The site on this hemerythrin from Chitinophagaceae posed a mixed chemical problem: exposed leucines and a tryptophan lay among histidines, lysines and arginines, so a minibinder had to cover a greasy helical surface while accommodating polar and charged neighbours.

Target sequence: MKRSPALVPLSKDHHHGLLQCWKIRYGLSHHIPLERISAYVLFSFDNELEDHFQLEEHFVFTLLPDDHPMRVRAVRQHATLRSIVERLQHARLDGNLLHGFADELDDHIRFEEREMFPYIEKISTEEALSELEKRIDAGWRQPVAQWEDEFWLNKGGL

Starting minibinder: QFSRRLRRLLRRLRRRFPNITEYVIELLASFYELFYGDDDDDVDDEDEEYMFEFFEEYVREVQ

Structure prediction before any mutation:
């Protein structure tokens, strides 16, 4: 099943999203201080994930009716992830909160790639997908900020 | 069973990173299958090269 050109940029974002989930889980399992992991999550959200979510909410989810189960689930998952980010900014840090973020993001990416995106591609006309491609291409931006605290790397004698 | 393109990608990766572990190989294979499934007919050379670049980035991050 070839991904529609309209959704390819978002699927590429999902590649990096799965790597982000791995990095969070690595930090937790190796007892990296929670503030370092949290800072990474906040950076990744502000510089990559929020823009990705906005494109989906404005242009992809709207291809489904408001009450469609896949749209309802995707919107809820975005809201859950945003809620966790807000808690990371304003509440006491908790490893369970960071685990919850990685698990929800992983589940959300897999849901979109295996269920929602294929369904949208199946039900959409070529004209609708062509218009979607234009909207995504106009709105999608390559992240330019660099994260420096690579706590997941084995830098020889860290 | 890995697809032909995936097997080719993994052979390139093993040459690039001779010390890569089987755990990392299996993880990357699962990502490939998530994004492209089992059907090589829908994967073109540009997709394959993008995925190889992602695999390189991932191995540098993991190992």
């Amino acid at each position: 099943m070839k991904r529609s050109p309209a959704l390819v940029p978002l699927s590429k974002d999902h590649h990096h999203g799965l790597l982000q989930c791995w990095k969070i889980r690595y930090g937790l399992s190796h007892h990296i201080p929670l503030e370092r992991i949290s800072a990474y999550v906040l950076f990744s959200f502000d510089n990559e994930l929020e823009d990705h979510f906005q494109l989906e909410e404005h242009f992809v989810f709207t291809l489904l009716p408001d009450d469609h189960p896949m749209r309802v689930r995707a919107v809820r998952q975005h809201a859950t992830l945003r809620s966790i980010v807000e808690r990371l900014q304003h509440a006491r840090l908790d490893g369970n909160l960071l685990h919850g973020f990685a698990d929800e993001l992983d589940d959300h990416i897999r849901f979109e790639e295996r269920e929602m995106f294929p369904y949208i591609e199946k039900i959409s006309t070529e004209e609708a997908l062509s218009e979607l491609e234009k909207r995504i291409d106009a709105g999608w931006r390559q992240p330019v900020a660099q994260w420096e605290d690579e706590f997941w790397l084995n830098k020889g004698g860290l | 069973q890995f697809s032909r393109r995936l097997r080719r990608l993994l052979r390139r990766l093993r040459r690039r990173f001779p010390n890569i572990t089987e755990y990392v190989i299996e993880l990357l294979a699962s990502f490939y299958e998530l994004f492209y499934g089992d059907d090589d007919d829908d994967v073109d050379d540009e997709d394959e090269e993008y995925m190889f670049e992602f695999f390189e980035e991932y191995v540098r991050e993991v190992q």

Every structure and effect on binding below came from computation, not experiment. Swaps were made in the binder, and the residues named as their contacts belong to the target.

## Variant 1

L34->V shortened a residue in the binder's second helix that lay against R110, E113 and R114. The variant was predicted to associate far more readily than the starting design and was carried forward. V34 traded R114 for L18, while binder Y23 and L27 gained contacts with W22. The smaller side chain may have let the helix settle closer to the hydrophobic patch.

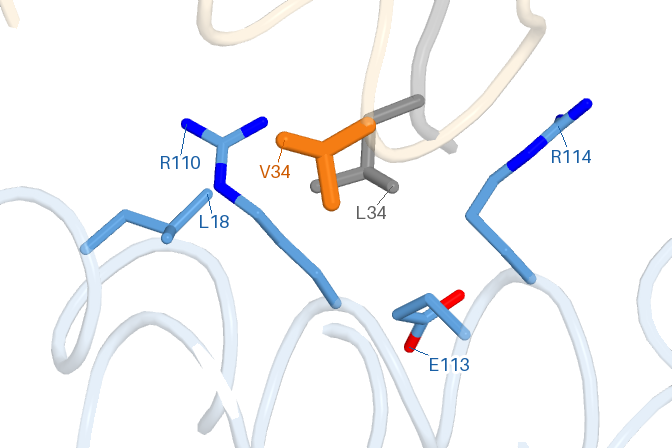
L34->V beside target L18, R110, E113 and R114, with the old side chain gray, the new one orange and target residues blue. Here and below, any dashes link polar atoms that lie close in one sampled model; a bond that most other predictions lack is treated as absent in the text.

## Variant 2

Y50->T replaced a third-helix ring resting on K12. Predicted affinity held about steady, and the swap was not kept. T50 made no lasting contact, suggesting that the ring had contributed little.

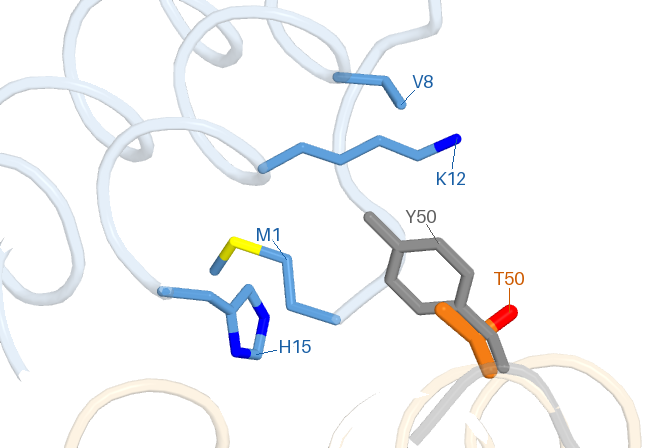
Y50->T near target K12 and H15.

## Variant 3

F31->Y/F35->M/Y58->G changed three aromatics. F31 had touched L18 and L19; F35, H14, H15, L18 and E113; and Y58, H15 and L19. The modelled hold loosened greatly, and the variant was dropped. Y31 kept both leucines and hydrogen-bonded to the L18 backbone, but M35 reached only S11 and H15, and G58 barely met L19. Lost packing plausibly outweighed the new bond.

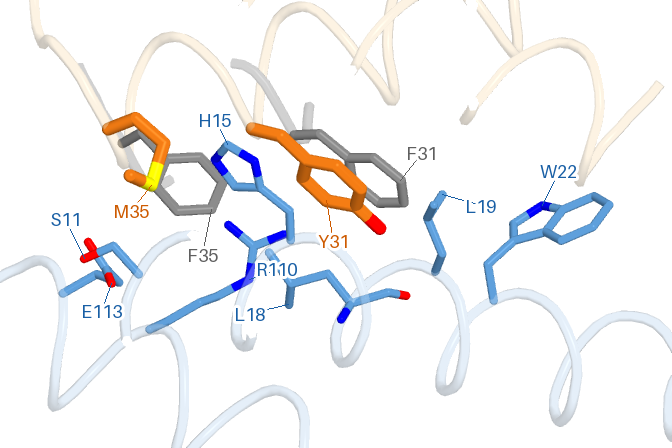
F31->Y/F35->M with target S11, H15, L18, L19 and E113.

## Variant 4

Y50->V/F54->I/Y58->F reworked the third helix, where Y50 touched K12, F54 touched K12 and H15, and Y58 lay on L19 and hydrogen-bonded to H15. The swaps seemed to enhance predicted affinity and were kept. V50 only grazed K12, I54 retained H15, and F58 covered H15, H16 and L19. Nonpolar packing may have compensated for the lost hydrogen bond, though no swap was isolated.

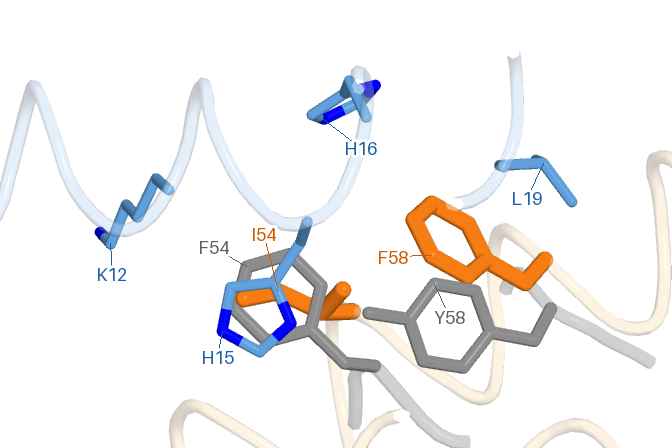
F54->I/Y58->F with target K12, H15, H16 and L19.

## Variant 5

S30->D put a charge at a second-helix position with no steady contact. The best design so far remained the better predicted binder. D30 also touched nothing consistently, while binder D42 lost M1 and D47 lost its salt bridge to K2. Local contacts did not explain the decline.

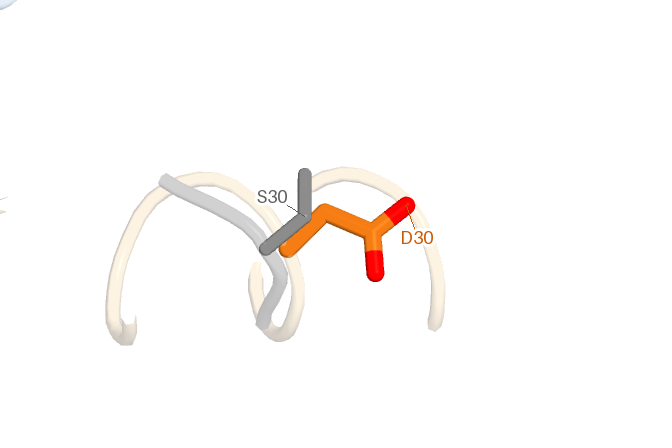
S30->D, with no target residue close enough to draw.

## Variant 6

F31->D exchanged a ring on L18 and L19 for a carboxylate. This variant was predicted to associate more readily and became the best design so far. D31 hydrogen-bonded to H15, binder L27 picked up L19, and binder E33 formed a salt bridge with R110. The histidine probably welcomed a polar partner while neighbours covered the leucines.

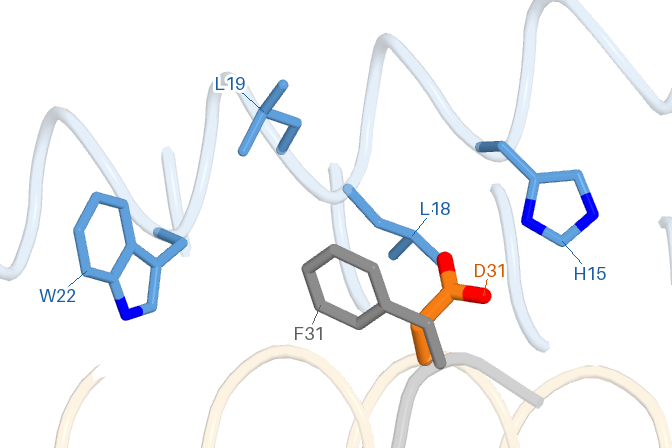
F31->D with target H15, L18, L19 and W22.

## Variant 7

E46->D shortened a third-helix acid paired with K2. Computed affinity stayed about level, and E46 was retained. D46 lost the salt bridge, which apparently counted for little at the target's presumably mobile terminus.

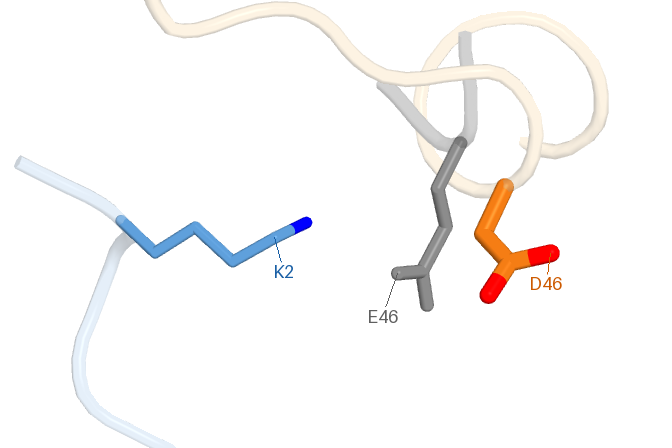
E46->D near target K2.

## Variant 8

L27->I/F35->M/E61->Y touched both interface helices. L27 had lain on L19 and W22, and F35 on H14, H15, L18 and E113. E61 had touched L19, paired with K23 and made a backbone hydrogen bond with W152. The predicted hold weakened sharply, and the swaps were discarded. The binder could not be placed reliably, so lost charge pairing and disturbed packing were only possible causes.

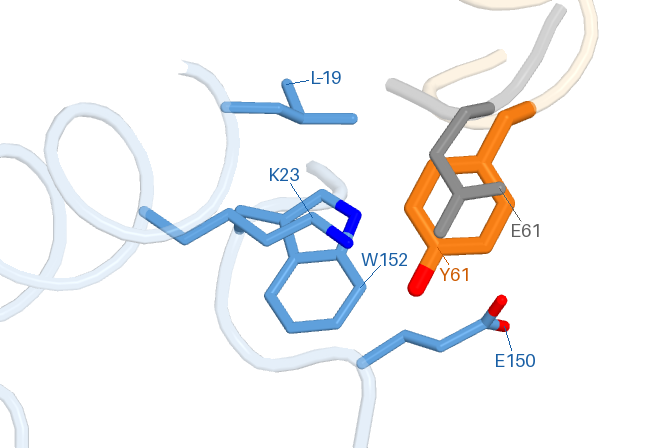
E61->Y, laid onto the earlier design's pose, with target L19, K23, E150 and W152.

## Variant 9

V34->A/M51->R/E61->L altered residues touching L18 and R110, H15, and L19, K23 and W152, respectively. The swaps appeared to diminish predicted affinity greatly and were dropped. Again no dependable binding arrangement emerged. Removing an acid and adding an arginine may have suited this basic surface poorly.

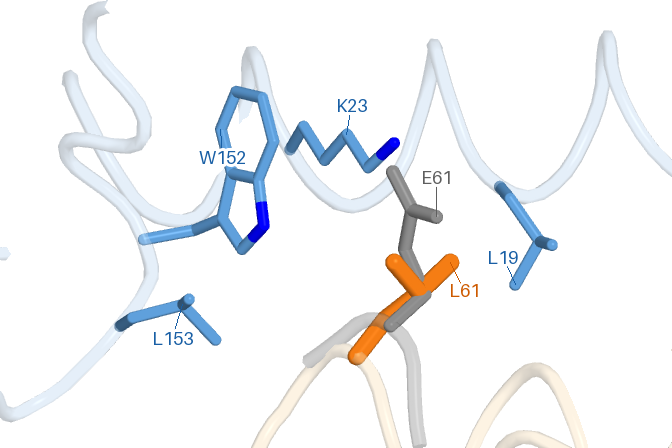
E61->L with target L19, K23, W152 and L153.

## Variant 10

E33->D/V34->L/V62->L changed an acid paired with R110 and R114, a valine on L18 and R110, and a valine on W22 and W152. The best design so far was predicted to bind far better and stayed. D33 lost both salt bridges, L34 added R114, and L62 traded W152 for L19. Restoring leucine at 34 was a likely culprit, given the first variant.

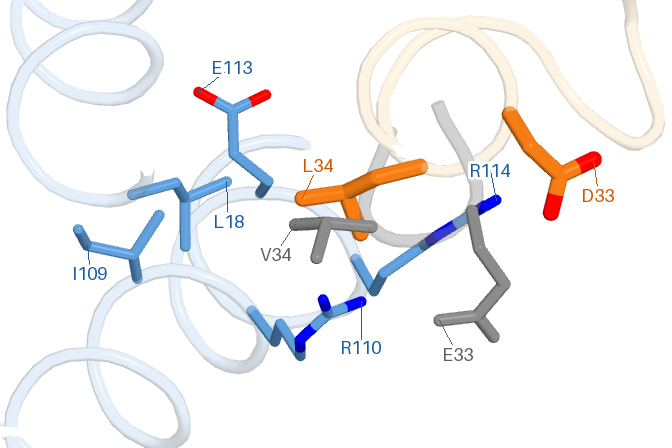
E33->D/V34->L with target L18, R110, E113 and R114.

## Variant 11

Y23->E/L27->F/V50->Y redistributed aromatic rings. Y23 had touched Y26 and H30 and made a backbone hydrogen bond with W22, L27 had lain on L19 and W22, and V50 had no steady partner. The variant was predicted to associate more readily and was carried forward. E23 kept only Y26, F27 spanned L18, L19 and W22, Y50 met H15, and binder V24 reached W22. Broader hydrophobic coverage may have helped, but the credit could not be divided.

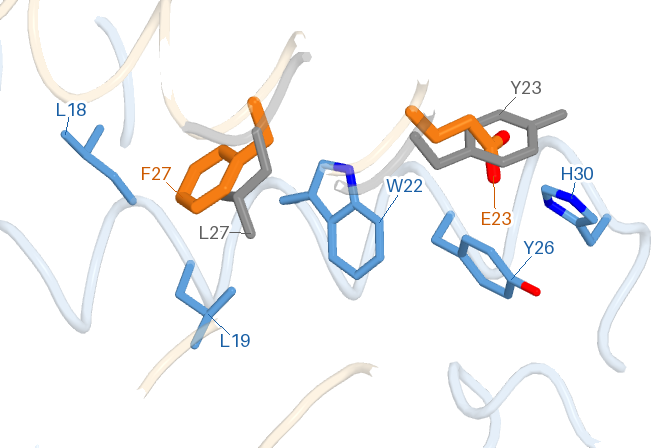
Y23->E/L27->F with target L18, L19, W22, Y26 and H30.

## Variant 12

G37->R added a long cation at a loop position that grazed R114. Expected affinity hardly moved, and glycine stayed. R37 also merely brushed R114, perhaps keeping the like charges apart.

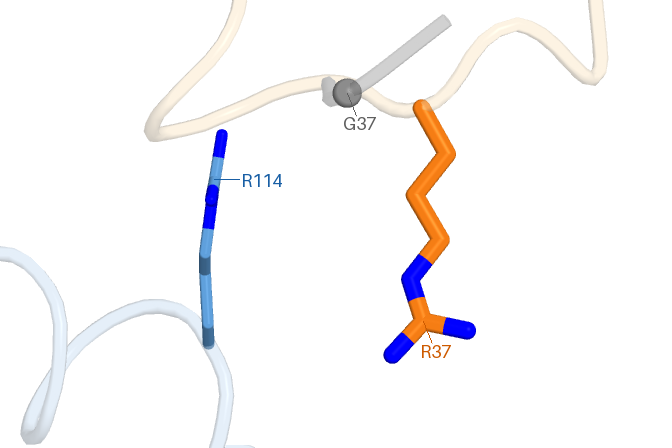
G37->R near target R114.

## Variant 13

F27->E/E33->R/D47->H replaced the ring on L18, L19 and W22, an acid grazing R114, and an acid paired with K2. The modelled hold loosened, and the variant was set aside. E27 kept only W22, R33 still grazed R114, H47 touched K2 without a salt bridge, and binder D31 lost its hydrogen bond to H15. A charge beside the leucines was a plausible liability.

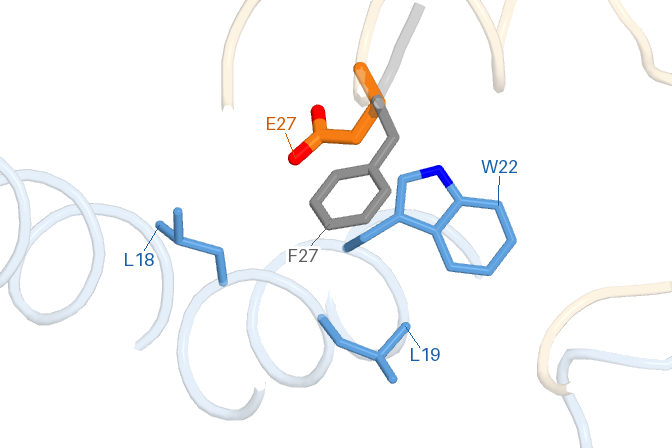
F27->E with target L18, L19 and W22.

## Variant 14

F27->M put a flexible chain in place of the ring on L18, L19 and W22. It seemed to leave predicted affinity intact and was not adopted. M27 retained L19 and W22, suggesting that nonpolar coverage mattered more than aromaticity.

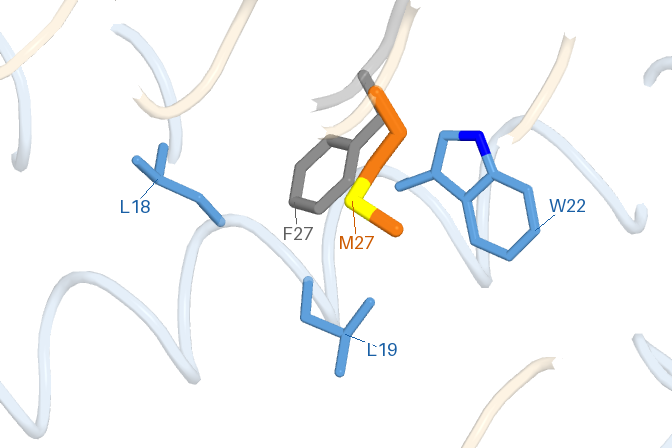
F27->M with target L18, L19 and W22.

## Variant 15

T21->Y/V34->D/D42->Y changed a loop residue without steady contacts, the valine on L18, R110 and E113, and a loop acid grazing M1. The best design so far remained much the better predicted binder. Y21 reached N154, Y42 made a backbone hydrogen bond with M1, and D34 paired with R110. However, D34 also sat against L18 and near the like-charged D106, probably a costly setting for an acid.

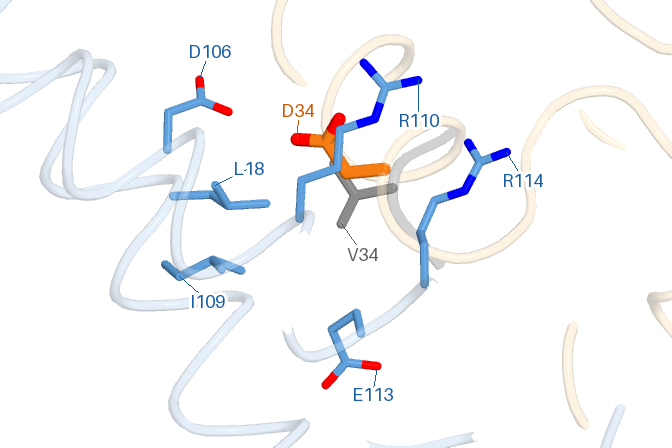
V34->D with target L18, D106, R110 and E113.

## Variant 16

E23->M/G37->Y/V62->L altered residues touching Y26, grazing R114, and lying on W22 and W152, respectively. The variant was predicted to associate about as readily as the best design so far, which stayed. M23 added W22, Y37 rested on R114 and L62 added L19, while binder V24 lost W22. Extra contacts around the rim apparently brought no net gain.

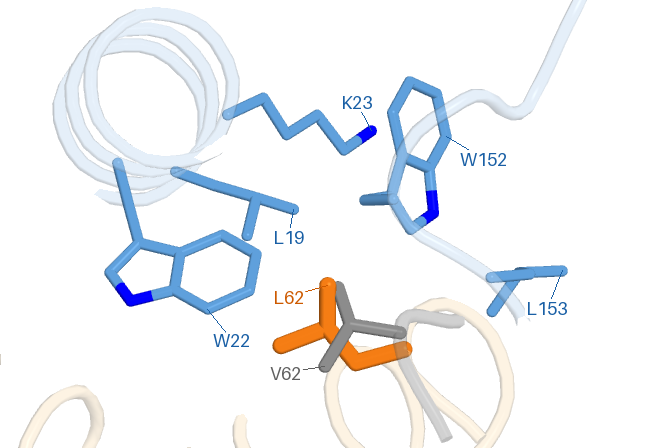
V62->L with target L19, W22, K23 and W152.

## Variant 17

F35->I removed the ring touching S11, H14, H15, L18 and E113. Predicted affinity held about steady, and F35 stayed. I35 kept only H15 and E113, and binder D44 and D47 lost their salt bridges to K2. Those lost contacts were apparently dispensable.

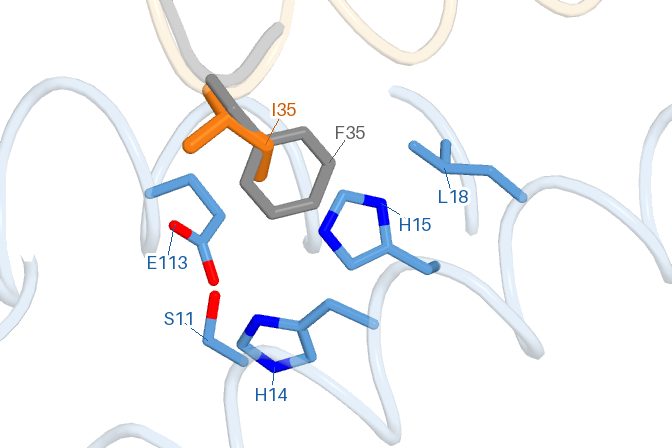
F35->I with target S11, H14, H15, L18 and E113.

## What the predictions favored

The best design overall was variant 11, with a confidently modelled interface and far stronger predicted binding than the start. It carried Y23->E/L27->F/F31->D/L34->V/F54->I/Y58->F, with position 50 back at tyrosine.

Final sequence: QFSRRLRRLLRRLRRRFPNITEEVIEFLASDYEVFYGDDDDDVDDEDEEYMFEIFEEFVREVQ

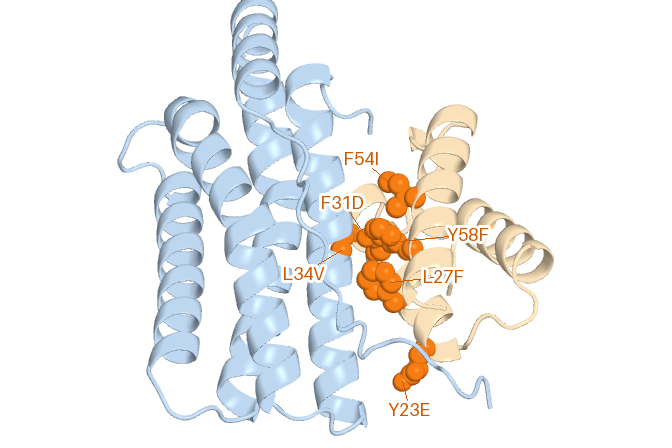
The final complex, with the target pale blue, the binder pale orange and side chains that differ from the start as orange spheres.

The predictions favored nonpolar coverage of target L18, L19 and W22, with a polar partner for H15. On the binder's second helix, that meant phenylalanine or methionine at 27, aspartate at 31, compact valine at 34, and phenylalanine or isoleucine at 35. On the third, M51, I54 and F58 surrounded target H15, E61 paired with K23, and valine or leucine at 62 covered W22. Binder positions 37 and 50 were tolerant, and individual salt bridges to target K2 seemed expendable.

The single swaps to avoid were leucine at 34 and aspartate at 30. Alanine or aspartate at 34, glutamate at 27, methionine at 35, glycine at 58 and replacement of E61 were also disfavored, though only ever in combination with other swaps.